Engineer: What is the starting design, and how does it sit? The target is a Ho5U methyltransferase from the Terrabacteria group, or possibly one domain of it: MNDVIKEMERYAEANNVPIIERDSIKFIQKYIKLNNVKKILELGTAIGYSAILMASVDDDVEITTIERDDKRYREAVKNVNRTGMDKRIEIVFNDALDVNLVDHEYDLIFIDAAKGQYIKFFEKFQNYLSKGGVIITDNLKFHGLVADKDKIESRNVLGLVTKIEKYIEFLRTNEEFVTKFYDIGDGLSVSFRKSDEDVKNID

The binder is a 77-residue minibinder: SEAEDRIPVTEEEAKAVRDSYLALFAPPVPPGDVAAIRKVFRLLIAKAKAEGLTPKHLMRLRRFGGQTLDYIEEQQQ

Analyst: All structures and effects here are computed, with the interface of each prediction scored, and none is measured. The binder leans mainly on helix 4. Its Phe64 rests against target Phe142, His143 and Leu145, Gln67 hydrogen-bonds to target Asn139 and His143, and Tyr71 covers target Gly159 and Leu160. Salt bridges flank these, while helix 2 reaches target Leu145 and Val157.

Engineer: What does I37L/K49L do?

Analyst: Predicted affinity is much higher, and this mutant becomes the reference. Both positions are in helix 3 and previously had no stable contact. Leu37 now meets target Ser154, while Leu49 stays off the interface. The pose shifts: binder Arg18 and Leu22 lose contacts, Tyr21 hydrogen-bonds to target Asn16, and Ala36 meets target Glu153. The reseating may explain the gain, but neither substitution is isolated.

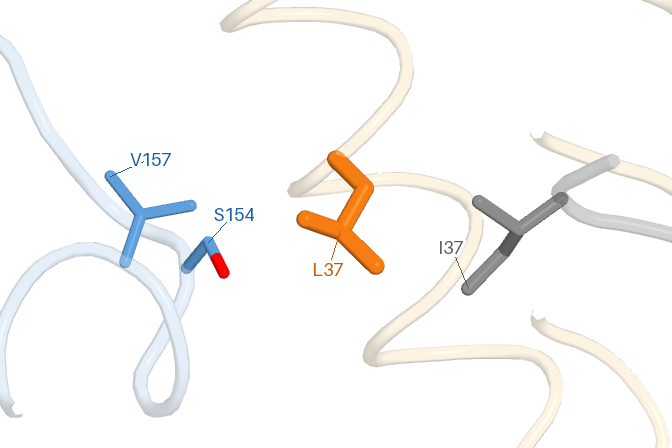
I37L near target Ser154 and Val157, with the old binder laid onto the new pose, the old side chain gray, the new one orange and target residues blue. The close-ups each come from a single predicted structure, whose polar contacts are dashed; the discussion ignores those that don't recur across predictions.

Engineer: And Y21N/A36K?

Analyst: It ranks far worse. In helix 2, the shorter Asn21 loses tyrosine's hold on target Asn16. Lys36 loses alanine's packing against target Glu153 and Ser154, perhaps because a long side chain cannot fit there. The pose moves again, and binder Leu37, Lys39 and Val40 lose contacts too.

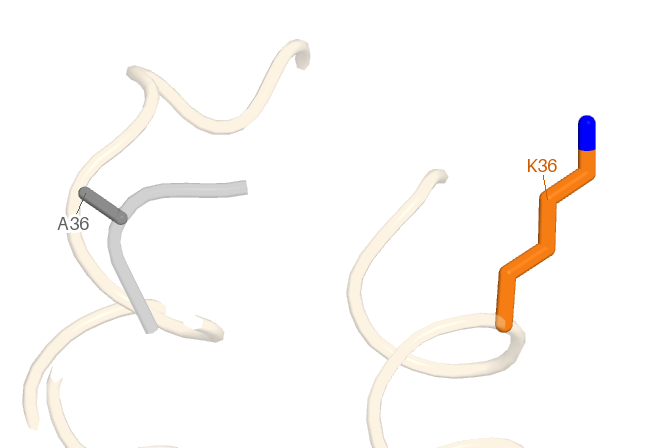
A36K, with the old binder laid onto the new pose and no target residue near enough to draw.

Engineer: How about Y21F/L44F/R62A?

Analyst: Computed binding goes down sharply. Phe21 lacks a hydroxyl and no longer engages target Asn16. Phe44, in helix 3, loses leucine's contact with target Leu145, and Ala62, in helix 4, gives up the salt bridge to target Glu13. Any of these could contribute.

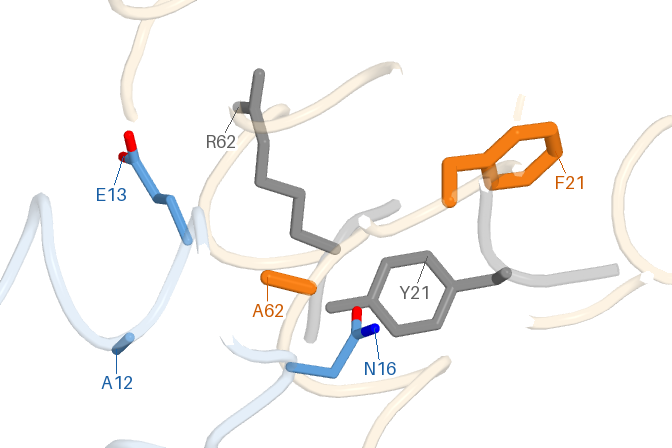
R62A and Y21F with target Ala12, Glu13 and Asn16.

Engineer: What happens with K39R/K56I/Y71F?

Analyst: It ranks about level, so the reference stays. Arg39 preserves the salt bridge to target Glu153, while Ile56, in helix 4, drops the one to target Asp23. Phe71 still covers target Gly159 and Leu160, trading Asn156 for Lys163. The ring may matter more there than the hydroxyl.

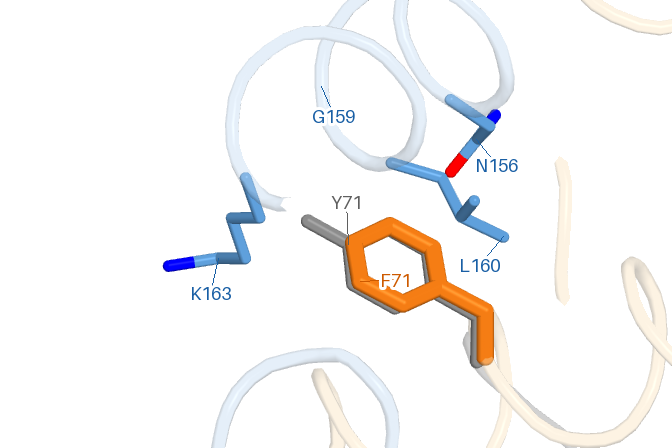
Y71F with target Asn156, Gly159, Leu160 and Lys163.

Engineer: And L43H/F64Q/Y71W?

Analyst: This mutant underperforms badly in silico, with no reliable pose. In the reference, Leu43 of helix 3 lies against target Lys151, and Phe64 against target Phe142, His143, Leu145 and Val157. Polar replacements plausibly weaken that packing, and tryptophan may be too bulky at 71, but the effects cannot be separated.

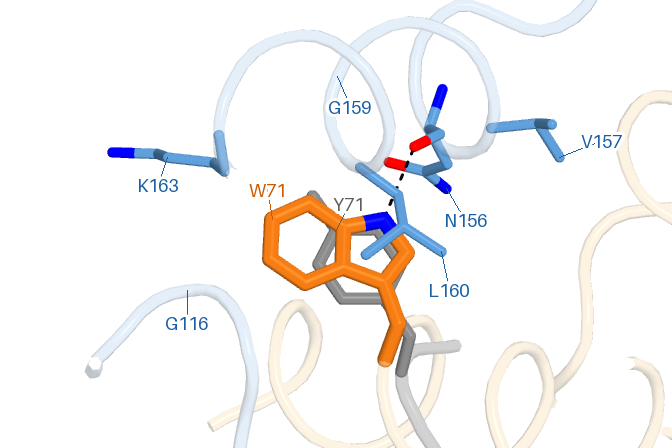
Y71W with target Gly116, Asn156, Val157, Gly159, Leu160 and Lys163.

Engineer: What does D33E do?

Analyst: Predicted affinity is higher, and the substitution is carried forward. Asp33, in helix 3, only grazed target Arg155. Glu33 packs against target Ser154 and Arg155 and hydrogen-bonds to Ser154, Asn156 and the backbone of Arg155 and Asn156. The charge is unchanged, so the extra methylene probably brings the carboxylate within reach of these donors.

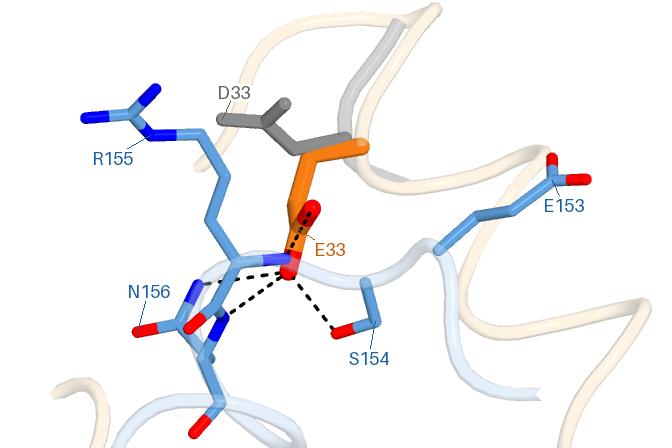
D33E with target Glu153, Ser154, Arg155 and Asn156.

Engineer: How does K47H/F64E/I72S fare?

Analyst: It is far inferior by the score, and its placement is uncertain. The substitutions remove Lys47, which pairs with target Asp148 from helix 3, and Ile72, which touches target Asn156 from helix 4. They also put a charge in place of Phe64. Burying a carboxylate in that largely hydrophobic patch would be costly, though this remains an inference.

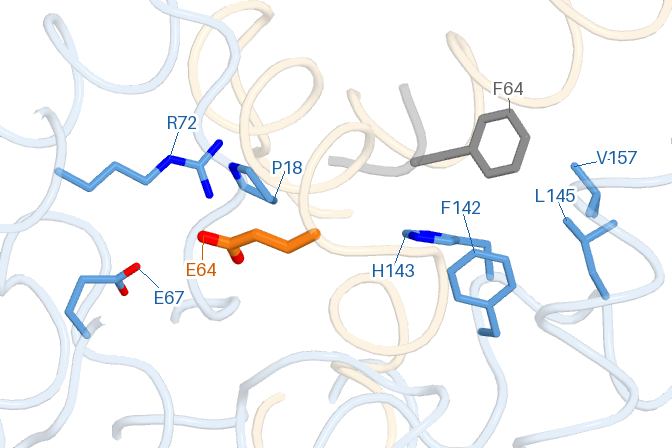
F64E laid onto the earlier pose, with target Pro18, Glu67, Arg72, Phe142, His143, Leu145 and Val157.

Engineer: What about P28L/A36G/R60E?

Analyst: Computed binding goes up, making this the reference. Position 28, in helix 2, has no lasting contact either way, and Gly36 only brushes target Glu153 and Ser154, where alanine packed. In helix 4, Glu60 exchanges arginine's salt bridge to target Glu21 for a hydrogen bond to target His143.

That leaves like charges close together, but binder Lys56 now pairs with target Glu21 and may compensate. Binder Glu33 and Lys39 gain packing, while Arg63 loses some. No one substitution can be credited.

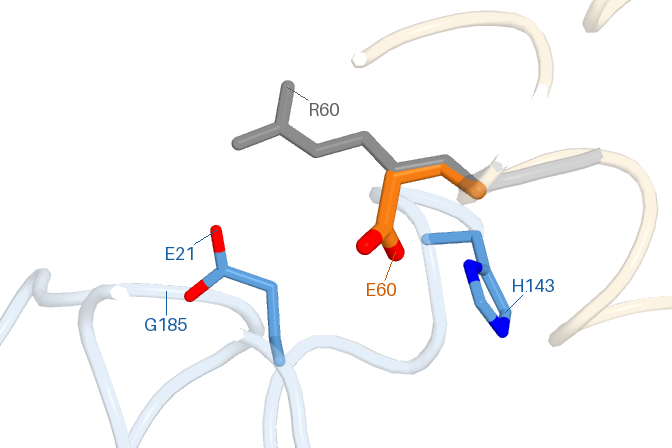
R60E with target Glu21, His143 and Gly185.

Engineer: And R42E/G66A?

Analyst: Predicted affinity is essentially unchanged, and neither substitution is kept. Position 42, in helix 3, has no firm contact with either charge. In helix 4, Ala66 packs against target Asn16 and Pro18, which glycine scarcely reached, without evident benefit.

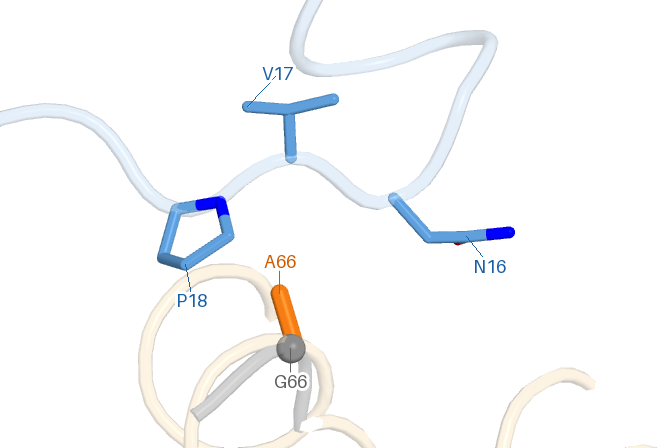
G66A with target Asn16, Val17 and Pro18.

Engineer: What comes of R18M/A46E?

Analyst: It performs much like the reference in silico. These positions, in helices 2 and 3, sit off the interface before and after. Binder Gln67 loses its hydrogen bond to target Asn139 at no apparent net cost.

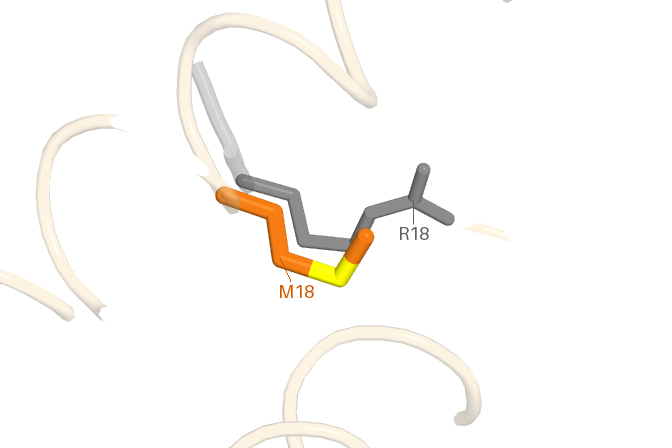
R18M, with no target residue near enough to draw.

Engineer: How about K47R/L49K/E73K?

Analyst: The ranking holds steady, as does the reference. Arg47 keeps the salt bridge to target Asp148 but approaches the like charge of target Lys151, which binder Leu43 stops touching. Positions 49 and 73 stay clear of the target. Restoring Lys49 without a net penalty hints that Leu37 mattered more in the first mutant.

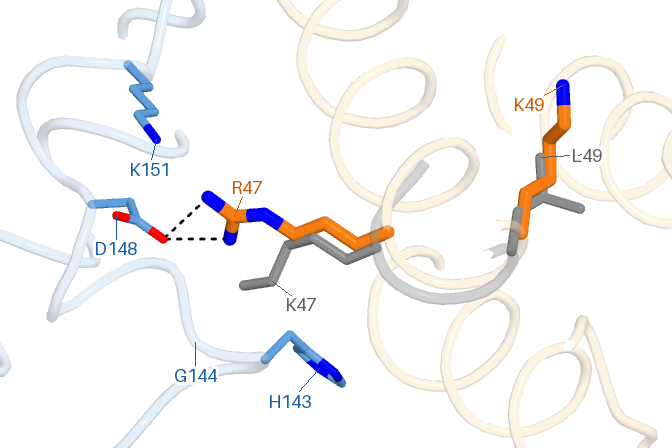
K47R and L49K with target His143, Gly144, Asp148 and Lys151.

Engineer: And E33K/L43E?

Analyst: Predicted affinity is much lower, and no dependable pose emerges. Lysine cannot accept the hydrogen bonds that Glu33 receives, and would bring positive charge near target Arg155. Leu43's nonpolar contact with target Lys151 is replaced as well, so either substitution could be responsible.

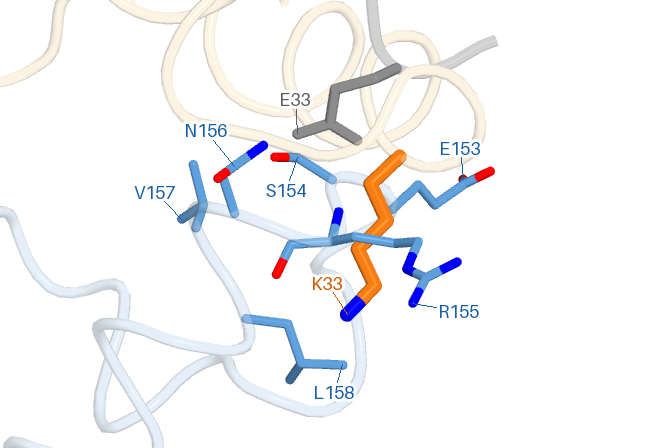
E33K laid onto the earlier pose, with target Glu153, Ser154, Arg155, Asn156, Val157 and Leu158.

Engineer: What does P27K/K47R/G66A give?

Analyst: It is comparable by the score and is not adopted. Position 27, in helix 2, makes no stable contact with either residue. Arg47 and Ala66 behave as before. Binder Gln75 gains a hydrogen bond to target Lys163, while Leu43 and Gln67 lose contacts with target Lys151 and Asn139, respectively.

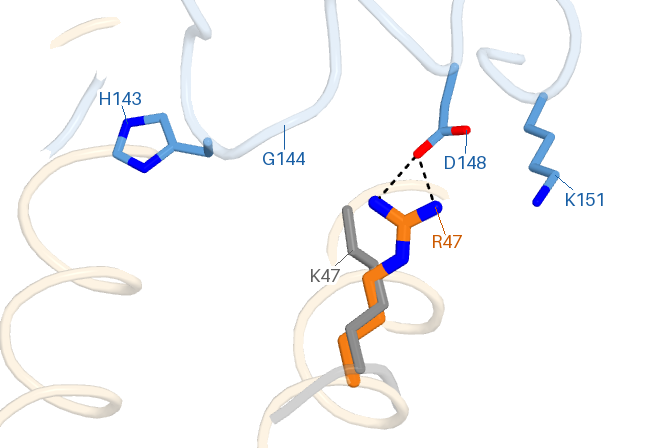
K47R with target His143, Gly144, Asp148 and Lys151.

Engineer: And G66A alone?

Analyst: Computed binding stays about the same. The methyl group again meets target Asn16 and Pro18. With the substitution isolated, it appears that this small addition fits but contributes little.

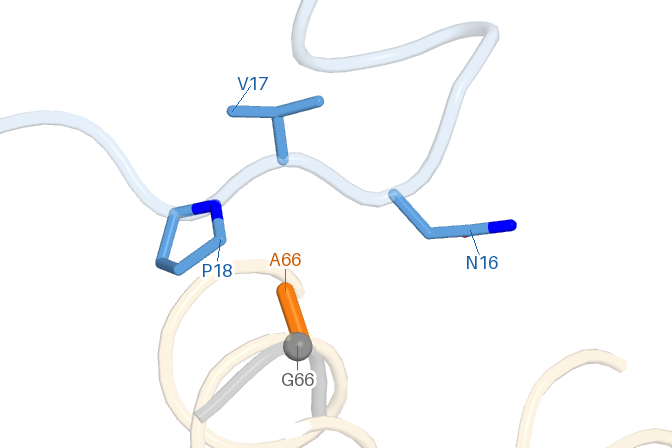
G66A with target Asn16, Val17 and Pro18.

Engineer: What about E13Q/G66A?

Analyst: It ranks alongside the reference, which stands. Binder position 13, in helix 2, is away from the interface whether charged or neutral, and Ala66 repeats its packing on target Asn16 and Pro18.

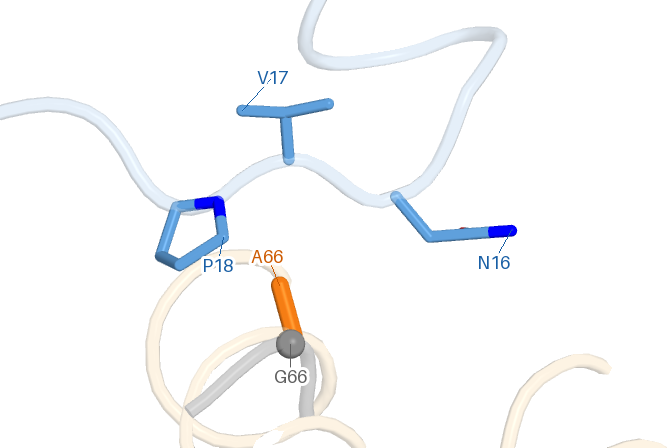
G66A beside target Asn16, Val17 and Pro18.

Engineer: How does S1W/Y71K do?

Analyst: It underperforms by a wide margin in silico, without a trustworthy pose. Ser1, at the binder's tip, only skims target Arg22 in the reference. Tyr71 packs against target Asn156 and Leu160 and hydrogen-bonds to target Lys163. Swapping its ring for a positive charge beside that lysine seems the likelier cause, though Trp1 cannot be excluded.

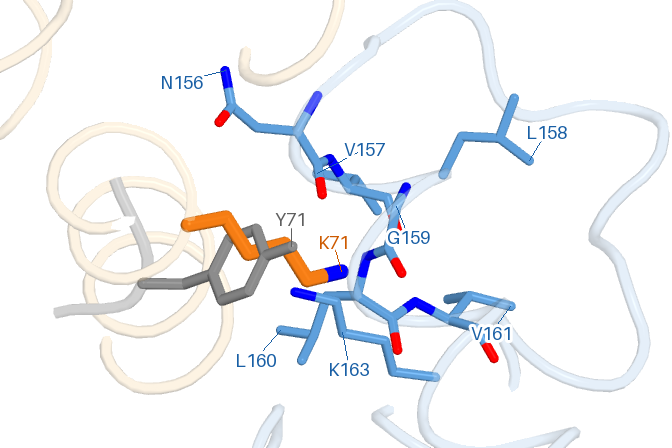
Y71K laid onto the earlier pose, with target Asn156, Val157, Leu158, Gly159, Leu160, Val161 and Lys163.

Engineer: And K47R/G66A?

Analyst: Predicted affinity hardly moves, so the reference remains. Arg47 again pairs with target Asp148 close to Lys151, binder Leu43 loses that lysine, and Ala66 packs as before. A new salt bridge from binder Asp5 to target Arg22 brings no net gain.

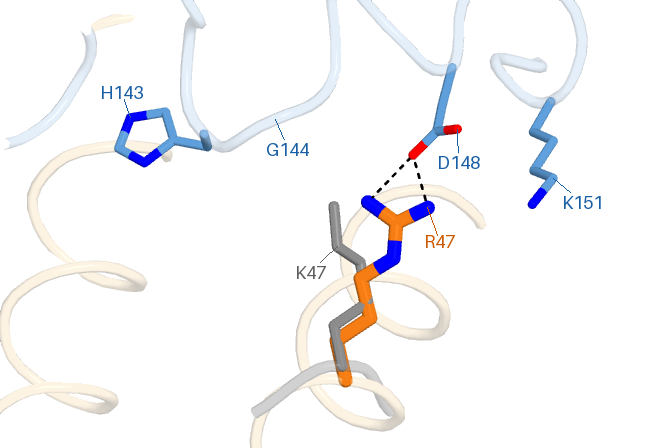
K47R beside target His143, Gly144, Asp148 and Lys151.

Engineer: Which design is best overall?

Analyst: The one carrying P28L/D33E/A36G/I37L/K49L/R60E. It ranks far better than the start, and its interface is confidently predicted: SEAEDRIPVTEEEAKAVRDSYLALFAPLVPPGEVAGLRKVFRLLIAKALAEGLTPKHLMELRRFGGQTLDYIEEQQQ

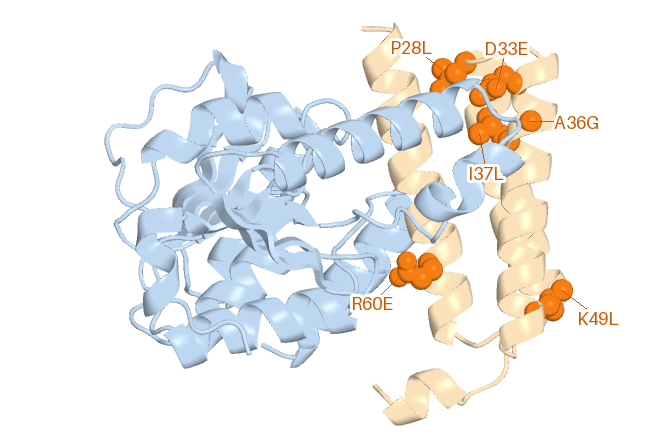
The whole final complex, with the target pale blue, the binder pale orange and side chains that differ from the start as orange spheres.

Engineer: What does this target want from a binder?

Analyst: The predictions favor an interface carried by helices 3 and 4. Helix 4 supplies aromatic rings: Phe64 against target Phe142, His143, Leu145 and Val157, and tyrosine or phenylalanine at 71 over target Leu160. Between them, Gln67 hydrogen-bonds to target His143.

On helix 3, the clearest preference is glutamate over aspartate at 33, reaching target residues 154 to 156. The favored designs have a small residue at 36 and aliphatic side chains at 37, 40, 43 and 44. They also keep Tyr21 against target Asn16, and positive charges at 39, 47 and 62 facing target Glu153, Asp148 and Glu13.

The predictions argue against polar or charged residues at 43 and 64, lysine at 33, 36 or 71, and removing Tyr21, though each warning comes from combined substitutions. Changes away from the interface, or an extra methyl at 66, offer little expected gain on their own.